The chemical problem at this site is one of mixed demands. A helical face carries lysine, arginine and glutamate side chains close together, so a charge that suits one neighbor can repel the next. Between them lies a greasy patch of leucine, alanine and tryptophan, and beside the helices runs a loop that offers mostly backbone and small or uncharged side chains. The target is an ANTAR domain-containing protein from unclassified Mesorhizobium, and the binder is an antibody Fv with a heavy chain (HC) and a light chain (LC). Structures and binding outcomes alike are computed predictions; nothing here comes from an assay.

Target sequence: MDIQAPVRPTQQTAKELVREVLLGSQPGNTISVKATIAAVRERGHDLRETDCQLVEMIVRAASAWGLFIAFDVREA

Starting design: VH: QVQLQQPGAELVRPGASVKLSCKASGYTFTDYDINWFKQRPDQGLEWIGRIDPEDGETHYNQKFKDKAILTVDRSSSTAYMQLSSLTSEDSAVYYCTRYGVDFRHRQEVIYWGQGTSVTVSS VL: DVVMTQTPLSLPVSLGDQASISCRSSQTLVDSNGNTYLHWYLQKPGQSPKLLIYKVSNRASGVPDRFSGSGSGTDFTLKISRVEAEDLGVYFCSQRYGVPRTFGGGTKLEIK

Residues are numbered sequentially along each chain, not by an antibody scheme. In the starting model, HC D31 pairs with target R60, HC D52 with K15, LC K55 with E20 and LC R96 with E16. HC V101 and F103 cover the greasy patch around L23 and W65, while LC CDR3 lies along the loop near Q11. This design is the first reference; a variant replaces it only when predicted to be better.

### Variant 1: HC V101I with LC N33Y

HC V101, in CDR-H3, lies against target R19, E20 and L23. LC N33, in CDR-L1, only grazes E42 and R43. The pair was evaluated for its effect on binding to the target, and the predicted call is favorable. I101 keeps the same three neighbors, and LC Y33 now rests against R43. Added nonpolar bulk and a new aromatic ring plausibly contribute, but the two effects are not separated. Both substitutions carry forward.

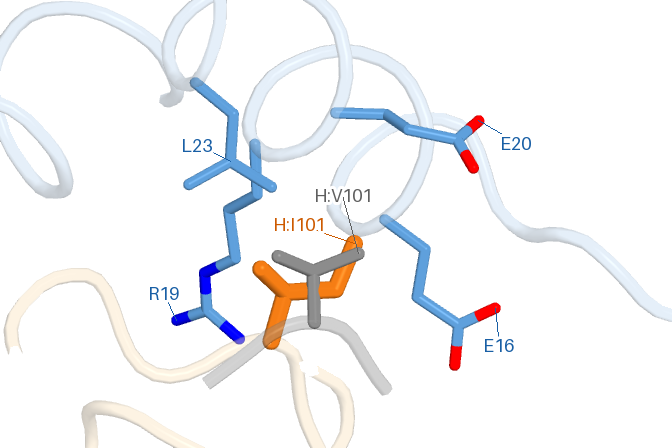
HC V101I beside target R19, E20 and L23, with the old side chain gray, the new one orange and target residues blue. Only one of the repeated predictions is pictured each time, with dashes for its possible hydrogen bonds; the discussion ignores those that don't recur across predictions.

### Variant 2: HC D52Y with LC Y97F

HC D52, in CDR-H2, forms a salt bridge with target K15. LC Y97, in CDR-L3, contacts R8 and P9 and shares backbone hydrogen bonds with T10 and Q11. Against the target, the double variant is predicted to perform worse than the reference. The binder settles in a different pose, with HC Y52 against R19 and LC F97 against R43. Loss of the charge pair with K15 is one likely cost, though the shifted pose blurs any assignment. The reference stands.

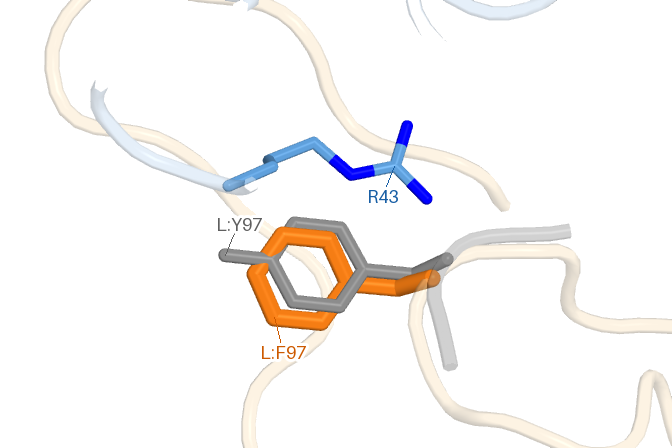
LC Y97F near target R43, with the old binder laid onto the new pose.

### Variant 3: LC Y37V with LC V99P

In the reference, LC Y37 of CDR-L1 sits against target P9. LC V99 of CDR-L3 contacts T10 and Q11 and makes a backbone hydrogen bond to T10. The double variant should, by prediction, bind the target less tightly than the reference. The model gives no reliable placement, so no new contacts can be read. Valine lacks tyrosine's ring and hydroxyl, which may contribute, but the share owed to V99P is unknown. Neither substitution is kept.

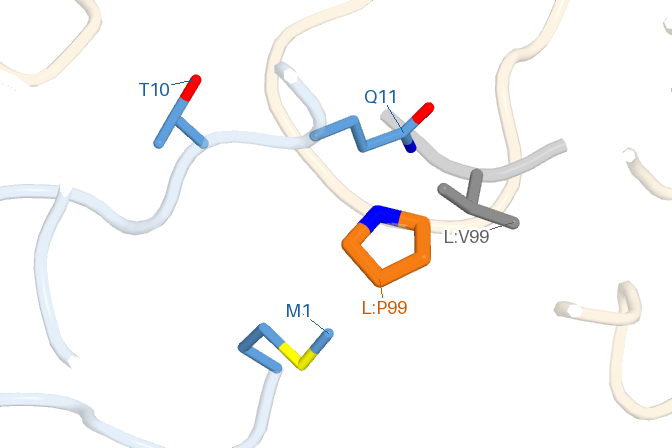
LC V99P near target T10 and Q11.

### Variant 4: HC Y32H

HC Y32, in CDR-H1, lies against target R19. Comment attached to Y32H: it seems to hurt binding, and the predicted drop is large. The interface is no longer placed with confidence. As the only change, the substitution itself accounts for the predicted loss; histidine's smaller, more polar ring is probably a poorer partner for the long R19 side chain. Y32 stays.

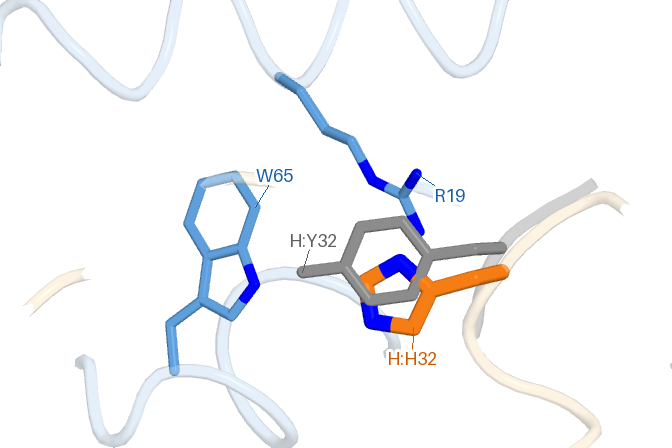
HC Y32H near target R19 and W65, with the variant laid onto the earlier design's pose.

### Variant 5: HC D31V with LC D31A

Two residues share a number here. HC D31, in CDR-H1, makes a backbone hydrogen bond to target R19; LC D31, in CDR-L1, comes only marginally near V7, R8 and P9. The predicted binding call for the pair against the target is a loss, and a large one. No dependable pose emerges. Both changes remove a negative charge near target arginines, a plausible cost, but the pair cannot be divided with certainty. The reference is unchanged.

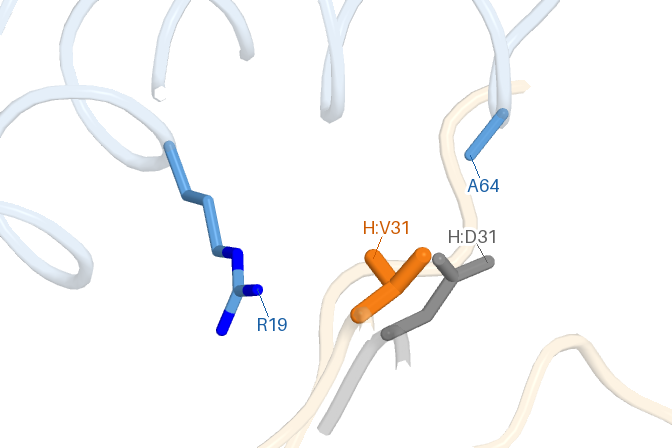
HC D31V near target R19 and A64.

### Variant 6: HC D52N with LC Y37H

HC D52 again starts from its salt bridge with target K15, and LC Y37 from its contact with P9. The double variant is annotated as affinity-lowering, with a large predicted drop. The model does not settle on a trustworthy arrangement. Asparagine is close to aspartate in size but uncharged, so it cannot keep the salt bridge; histidine may add a cost of its own. Both substitutions are dropped.

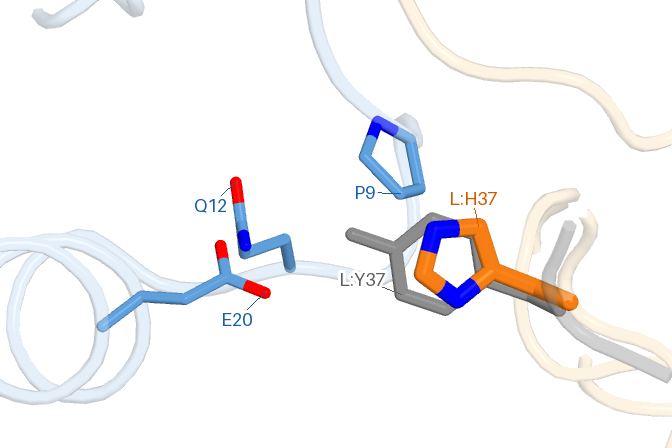
LC Y37H near target P9, Q12 and E20, with the variant laid onto the earlier design's pose.

### Variant 7: LC Y97F with LC V99A

Both residues are in CDR-L3. Y97 contacts target R8 and P9 and hydrogen-bonds through its backbone with T10 and Q11; V99 contacts T10 and Q11, with a backbone hydrogen bond to T10. This pair was evaluated for its effect on binding to the target, and the predicted call is neutral. F97 still touches V7, R8 and P9 and keeps a backbone bond with T10, while A99 still meets Q11. Phenylalanine retains the aromatic ring, which likely helps preserve the contact. The reference is retained.

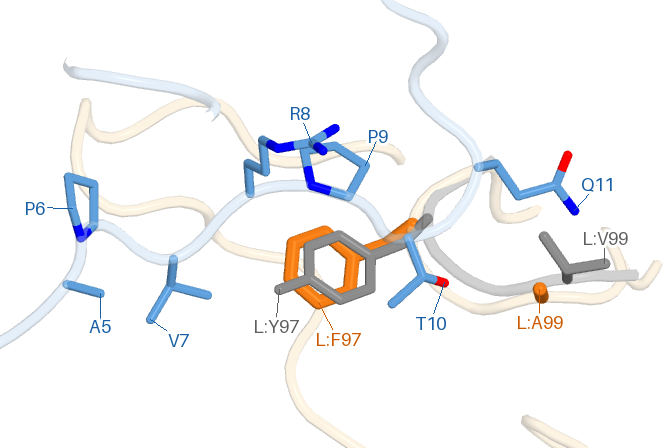
LC Y97F and V99A along the target loop, including R8, P9, T10 and Q11.

### Variant 8: HC F103M with HC R106T

Both positions are in CDR-H3. F103 covers target L23, W65 and L67; R106 contacts L23 and hydrogen-bonds to the backbone of L23 and S25. Against the target, the double variant is predicted to perform far worse than the reference. The modelled complex has no dependable geometry. Methionine is not aromatic, and threonine is too short to replace arginine's reach, so either change could be costly. Neither is adopted.

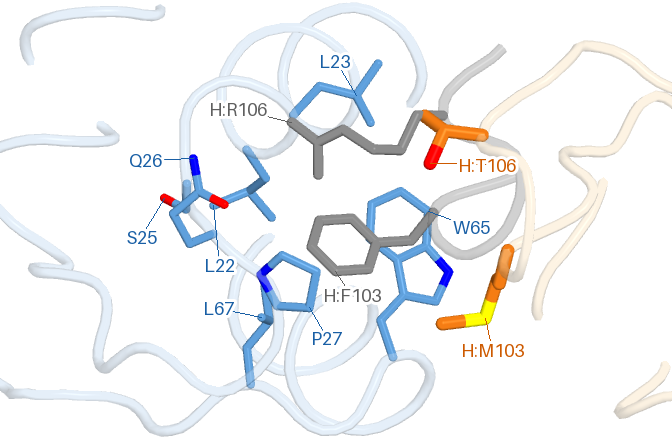
HC F103M and R106T near target L23, S25 and W65, with the variant laid onto the earlier design's pose.

### Variant 9: LC S32R

LC S32, in CDR-L1, meets the target through a backbone hydrogen bond with V7. The S32R variant should, by prediction, bind the target about as well as the reference. R32 shifts its backbone bond to P6 and lays its side chain against V7. HC R50 gains contact with Q11, while LC Y97 and V99 lose some backbone bonds. Because the original contact runs through the backbone, the side chain probably matters little. Serine remains.

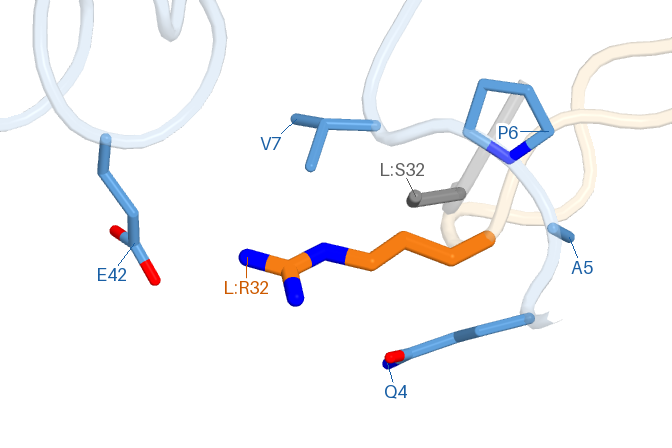
LC S32R near target P6 and V7.

### Variant 10: HC F103L with LC Y33D

HC F103 begins over target L23, W65 and L67, and LC Y33 against R43. Comment attached to this pair: it seems to hurt binding, by prediction. L103 still covers L22, L23 and W65, but LC D33 now sits near E20, an unfavorable meeting of like charges. That repulsion is a likely contributor, even though HC E54 gains a salt bridge with K15 and LC N35 a hydrogen bond to E20. The effect of F103L is not isolated, and the reference stands.

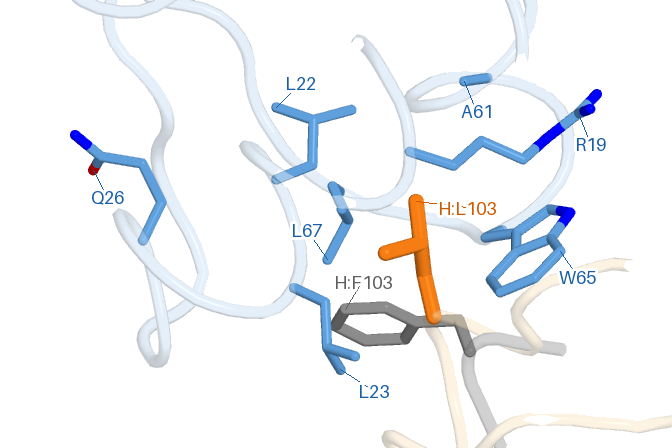
HC F103L over target L22, L23 and W65.

### Variant 11: HC D52Y with HC I101L

HC D52 holds its salt bridge with target K15, and HC I101 contacts R19, E20 and L23. The predicted binding call for the pair against the target is no change. The pose differs: Y52 lies against K15 and R19, and L101 reaches L23, W65 and L67. New aromatic and nonpolar contact may offset the lost charge pair. Nothing carries forward.

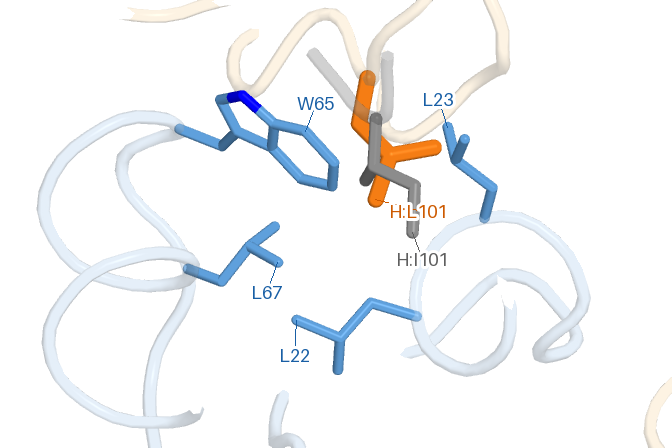
HC I101L near target L23, W65 and L67, with the old binder laid onto the new pose.

### Variant 12: LC Y37N

LC Y37 is changed alone, starting from its contact with target P9. Variant Y37N is annotated as affinity-lowering, again a prediction. Its interface is not confidently modelled. Asparagine is polar but has no aromatic ring and less bulk, the probable reason for the loss. Tyrosine is retained.

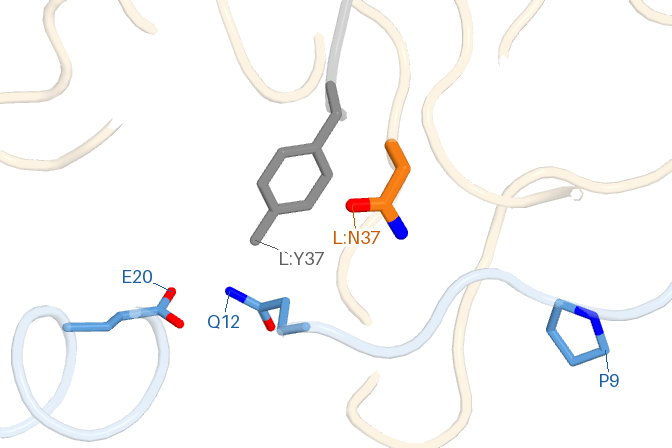
LC Y37N near target P9, Q12 and E20.

### Variant 13: HC D33Y with LC K55I

HC D33, in CDR-H1, forms a salt bridge with target K15 but also lies close to the like charge of E16. LC K55, in CDR-L2, forms a salt bridge with E20. The pair was evaluated for its effect on binding to the target, and the predicted call is strongly unfavorable. No credible pose remains. Two charged partners are replaced by uncharged residues, a likely cause, though their shares are unknown. The reference keeps both charges.

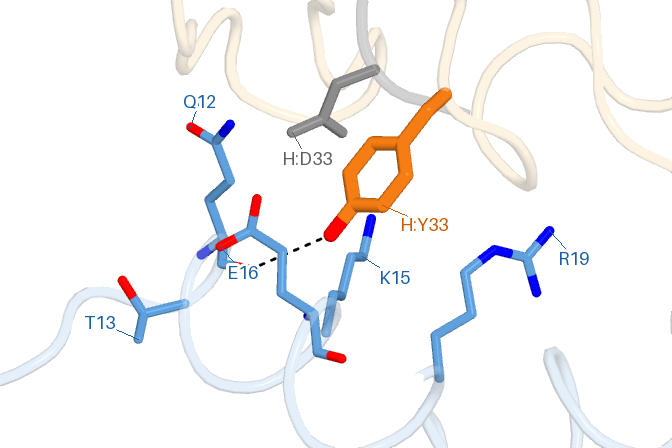
HC D33Y near target K15, E16 and R19.

### Variant 14: HC R104G with LC D31S

HC R104, in CDR-H3, has no lasting contact with the target, and LC D31 has only a marginal one near V7, R8 and P9. Against the target, the double variant is predicted to perform better than the reference. Neither new residue touches the target consistently. Instead, HC F103 spreads onto R19 and R60, and HC I101 gains a backbone hydrogen bond to R19, while HC Y32 gives up its contact with R19. Removing arginine's bulk may let its neighbors settle closer, but the pair is not separated. Both substitutions carry forward.

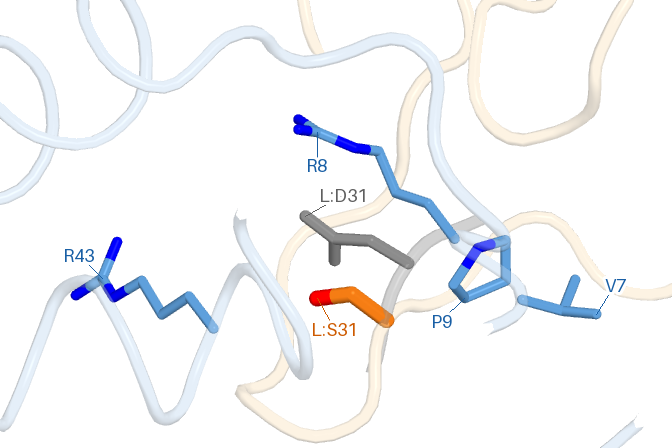
LC D31S near target V7, R8, P9 and R43.

### Variant 15: HC F103V

In the updated reference, HC F103 covers target R19, R60, A61, A64 and W65 and makes a backbone hydrogen bond to W65. The F103V variant should, by prediction, bind the target less tightly than the reference. V103 keeps the backbone bond but touches only R19 and W65. With a single change, the smaller, nonaromatic side chain is the likely cause. Phenylalanine stays.

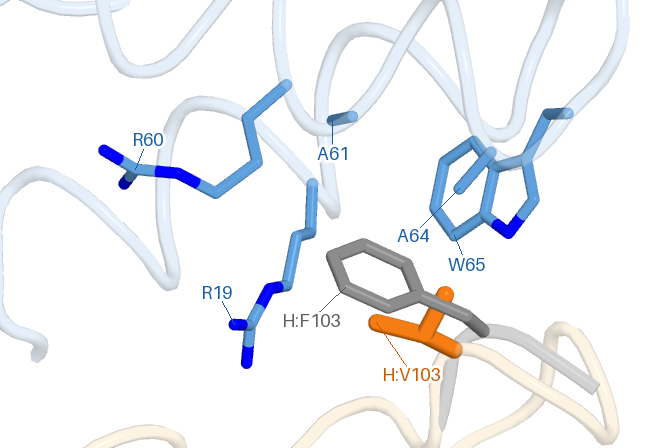
HC F103V near target R19, R60, A61, A64 and W65.

### Variant 16: LC R101Y

LC R101, in CDR-L3, contacts target Q11 and hydrogen-bonds to it. Comment attached to R101Y: it seems to help binding, by prediction. Y101 itself retains only a slight contact with Q11. Elsewhere, LC T28 reaches V7, LC Y37 reaches E20 and LC R96 gains a backbone hydrogen bond to Q12, while several other hydrogen bonds disappear. The contacts do not clearly explain the gain. The substitution is kept.

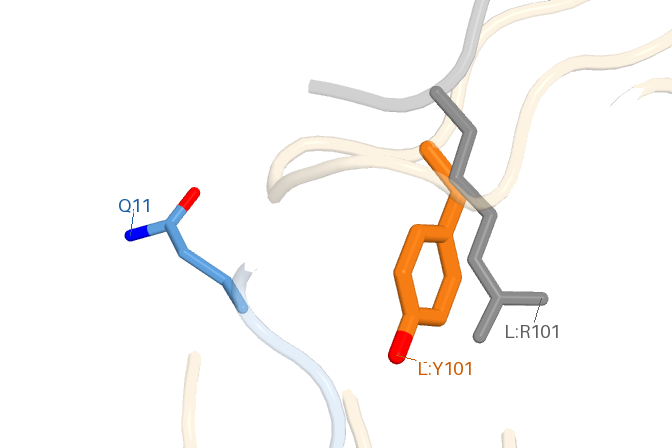
LC R101Y near target Q11.

### The final design

The last reference is the overall best. It combines HC V101I and R104G with LC D31S, N33Y and R101Y, and is predicted to be far better than the starting design. Confidence in its modelled interface is moderate.

Final design: VH: QVQLQQPGAELVRPGASVKLSCKASGYTFTDYDINWFKQRPDQGLEWIGRIDPEDGETHYNQKFKDKAILTVDRSSSTAYMQLSSLTSEDSAVYYCTRYGIDFGHRQEVIYWGQGTSVTVSS VL: DVVMTQTPLSLPVSLGDQASISCRSSQTLVSSYGNTYLHWYLQKPGQSPKLLIYKVSNRASGVPDRFSGSGSGTDFTLKISRVEAEDLGVYFCSQRYGVPYTFGGGTKLEIK

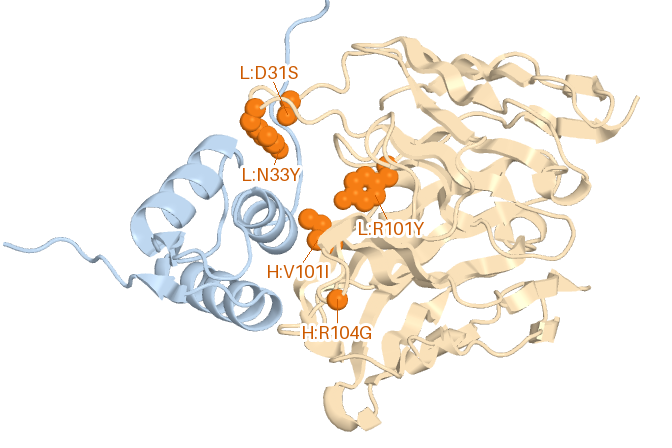
The whole final complex, with the target pale blue, the binder pale orange and side chains that differ from the start shown as orange spheres.

### What this target wants from a binder

The predictions favor an aromatic, nonpolar core in CDR-H3. HC 103 wants phenylalanine against W65 and its neighbors: valine alone is worse, and leucine and methionine fall short in pairs. HC 101 suits a branched aliphatic residue near L23, with leucine tolerated in one pairing. HC R106 reaches the backbone of S25, though its value was never isolated.

Around that core, charges should be complementary. Acids at HC 31 and 33 and lysine at LC 55 match R60, K15 and E20, respectively, but the evidence comes from paired changes. HC D52 suits K15, yet tyrosine there held its own in one shifted pose, so the acid is favored rather than strictly required. HC Y32 is better supported, since histidine alone is predicted to be far worse.

On the light chain, tyrosine at 37 is favored over asparagine in a direct comparison, and tyrosine at 33 suits R43. Position 97 appears to need an aromatic ring more than a hydroxyl, while 99 tolerates alanine in the same pairing. Position 32 accepts serine or arginine, and tyrosine beats arginine at 101 for reasons that remain unclear.

The predictions advise against new acids near E16 or E20, small replacements at HC 103, and loss of the tyrosine at LC 37.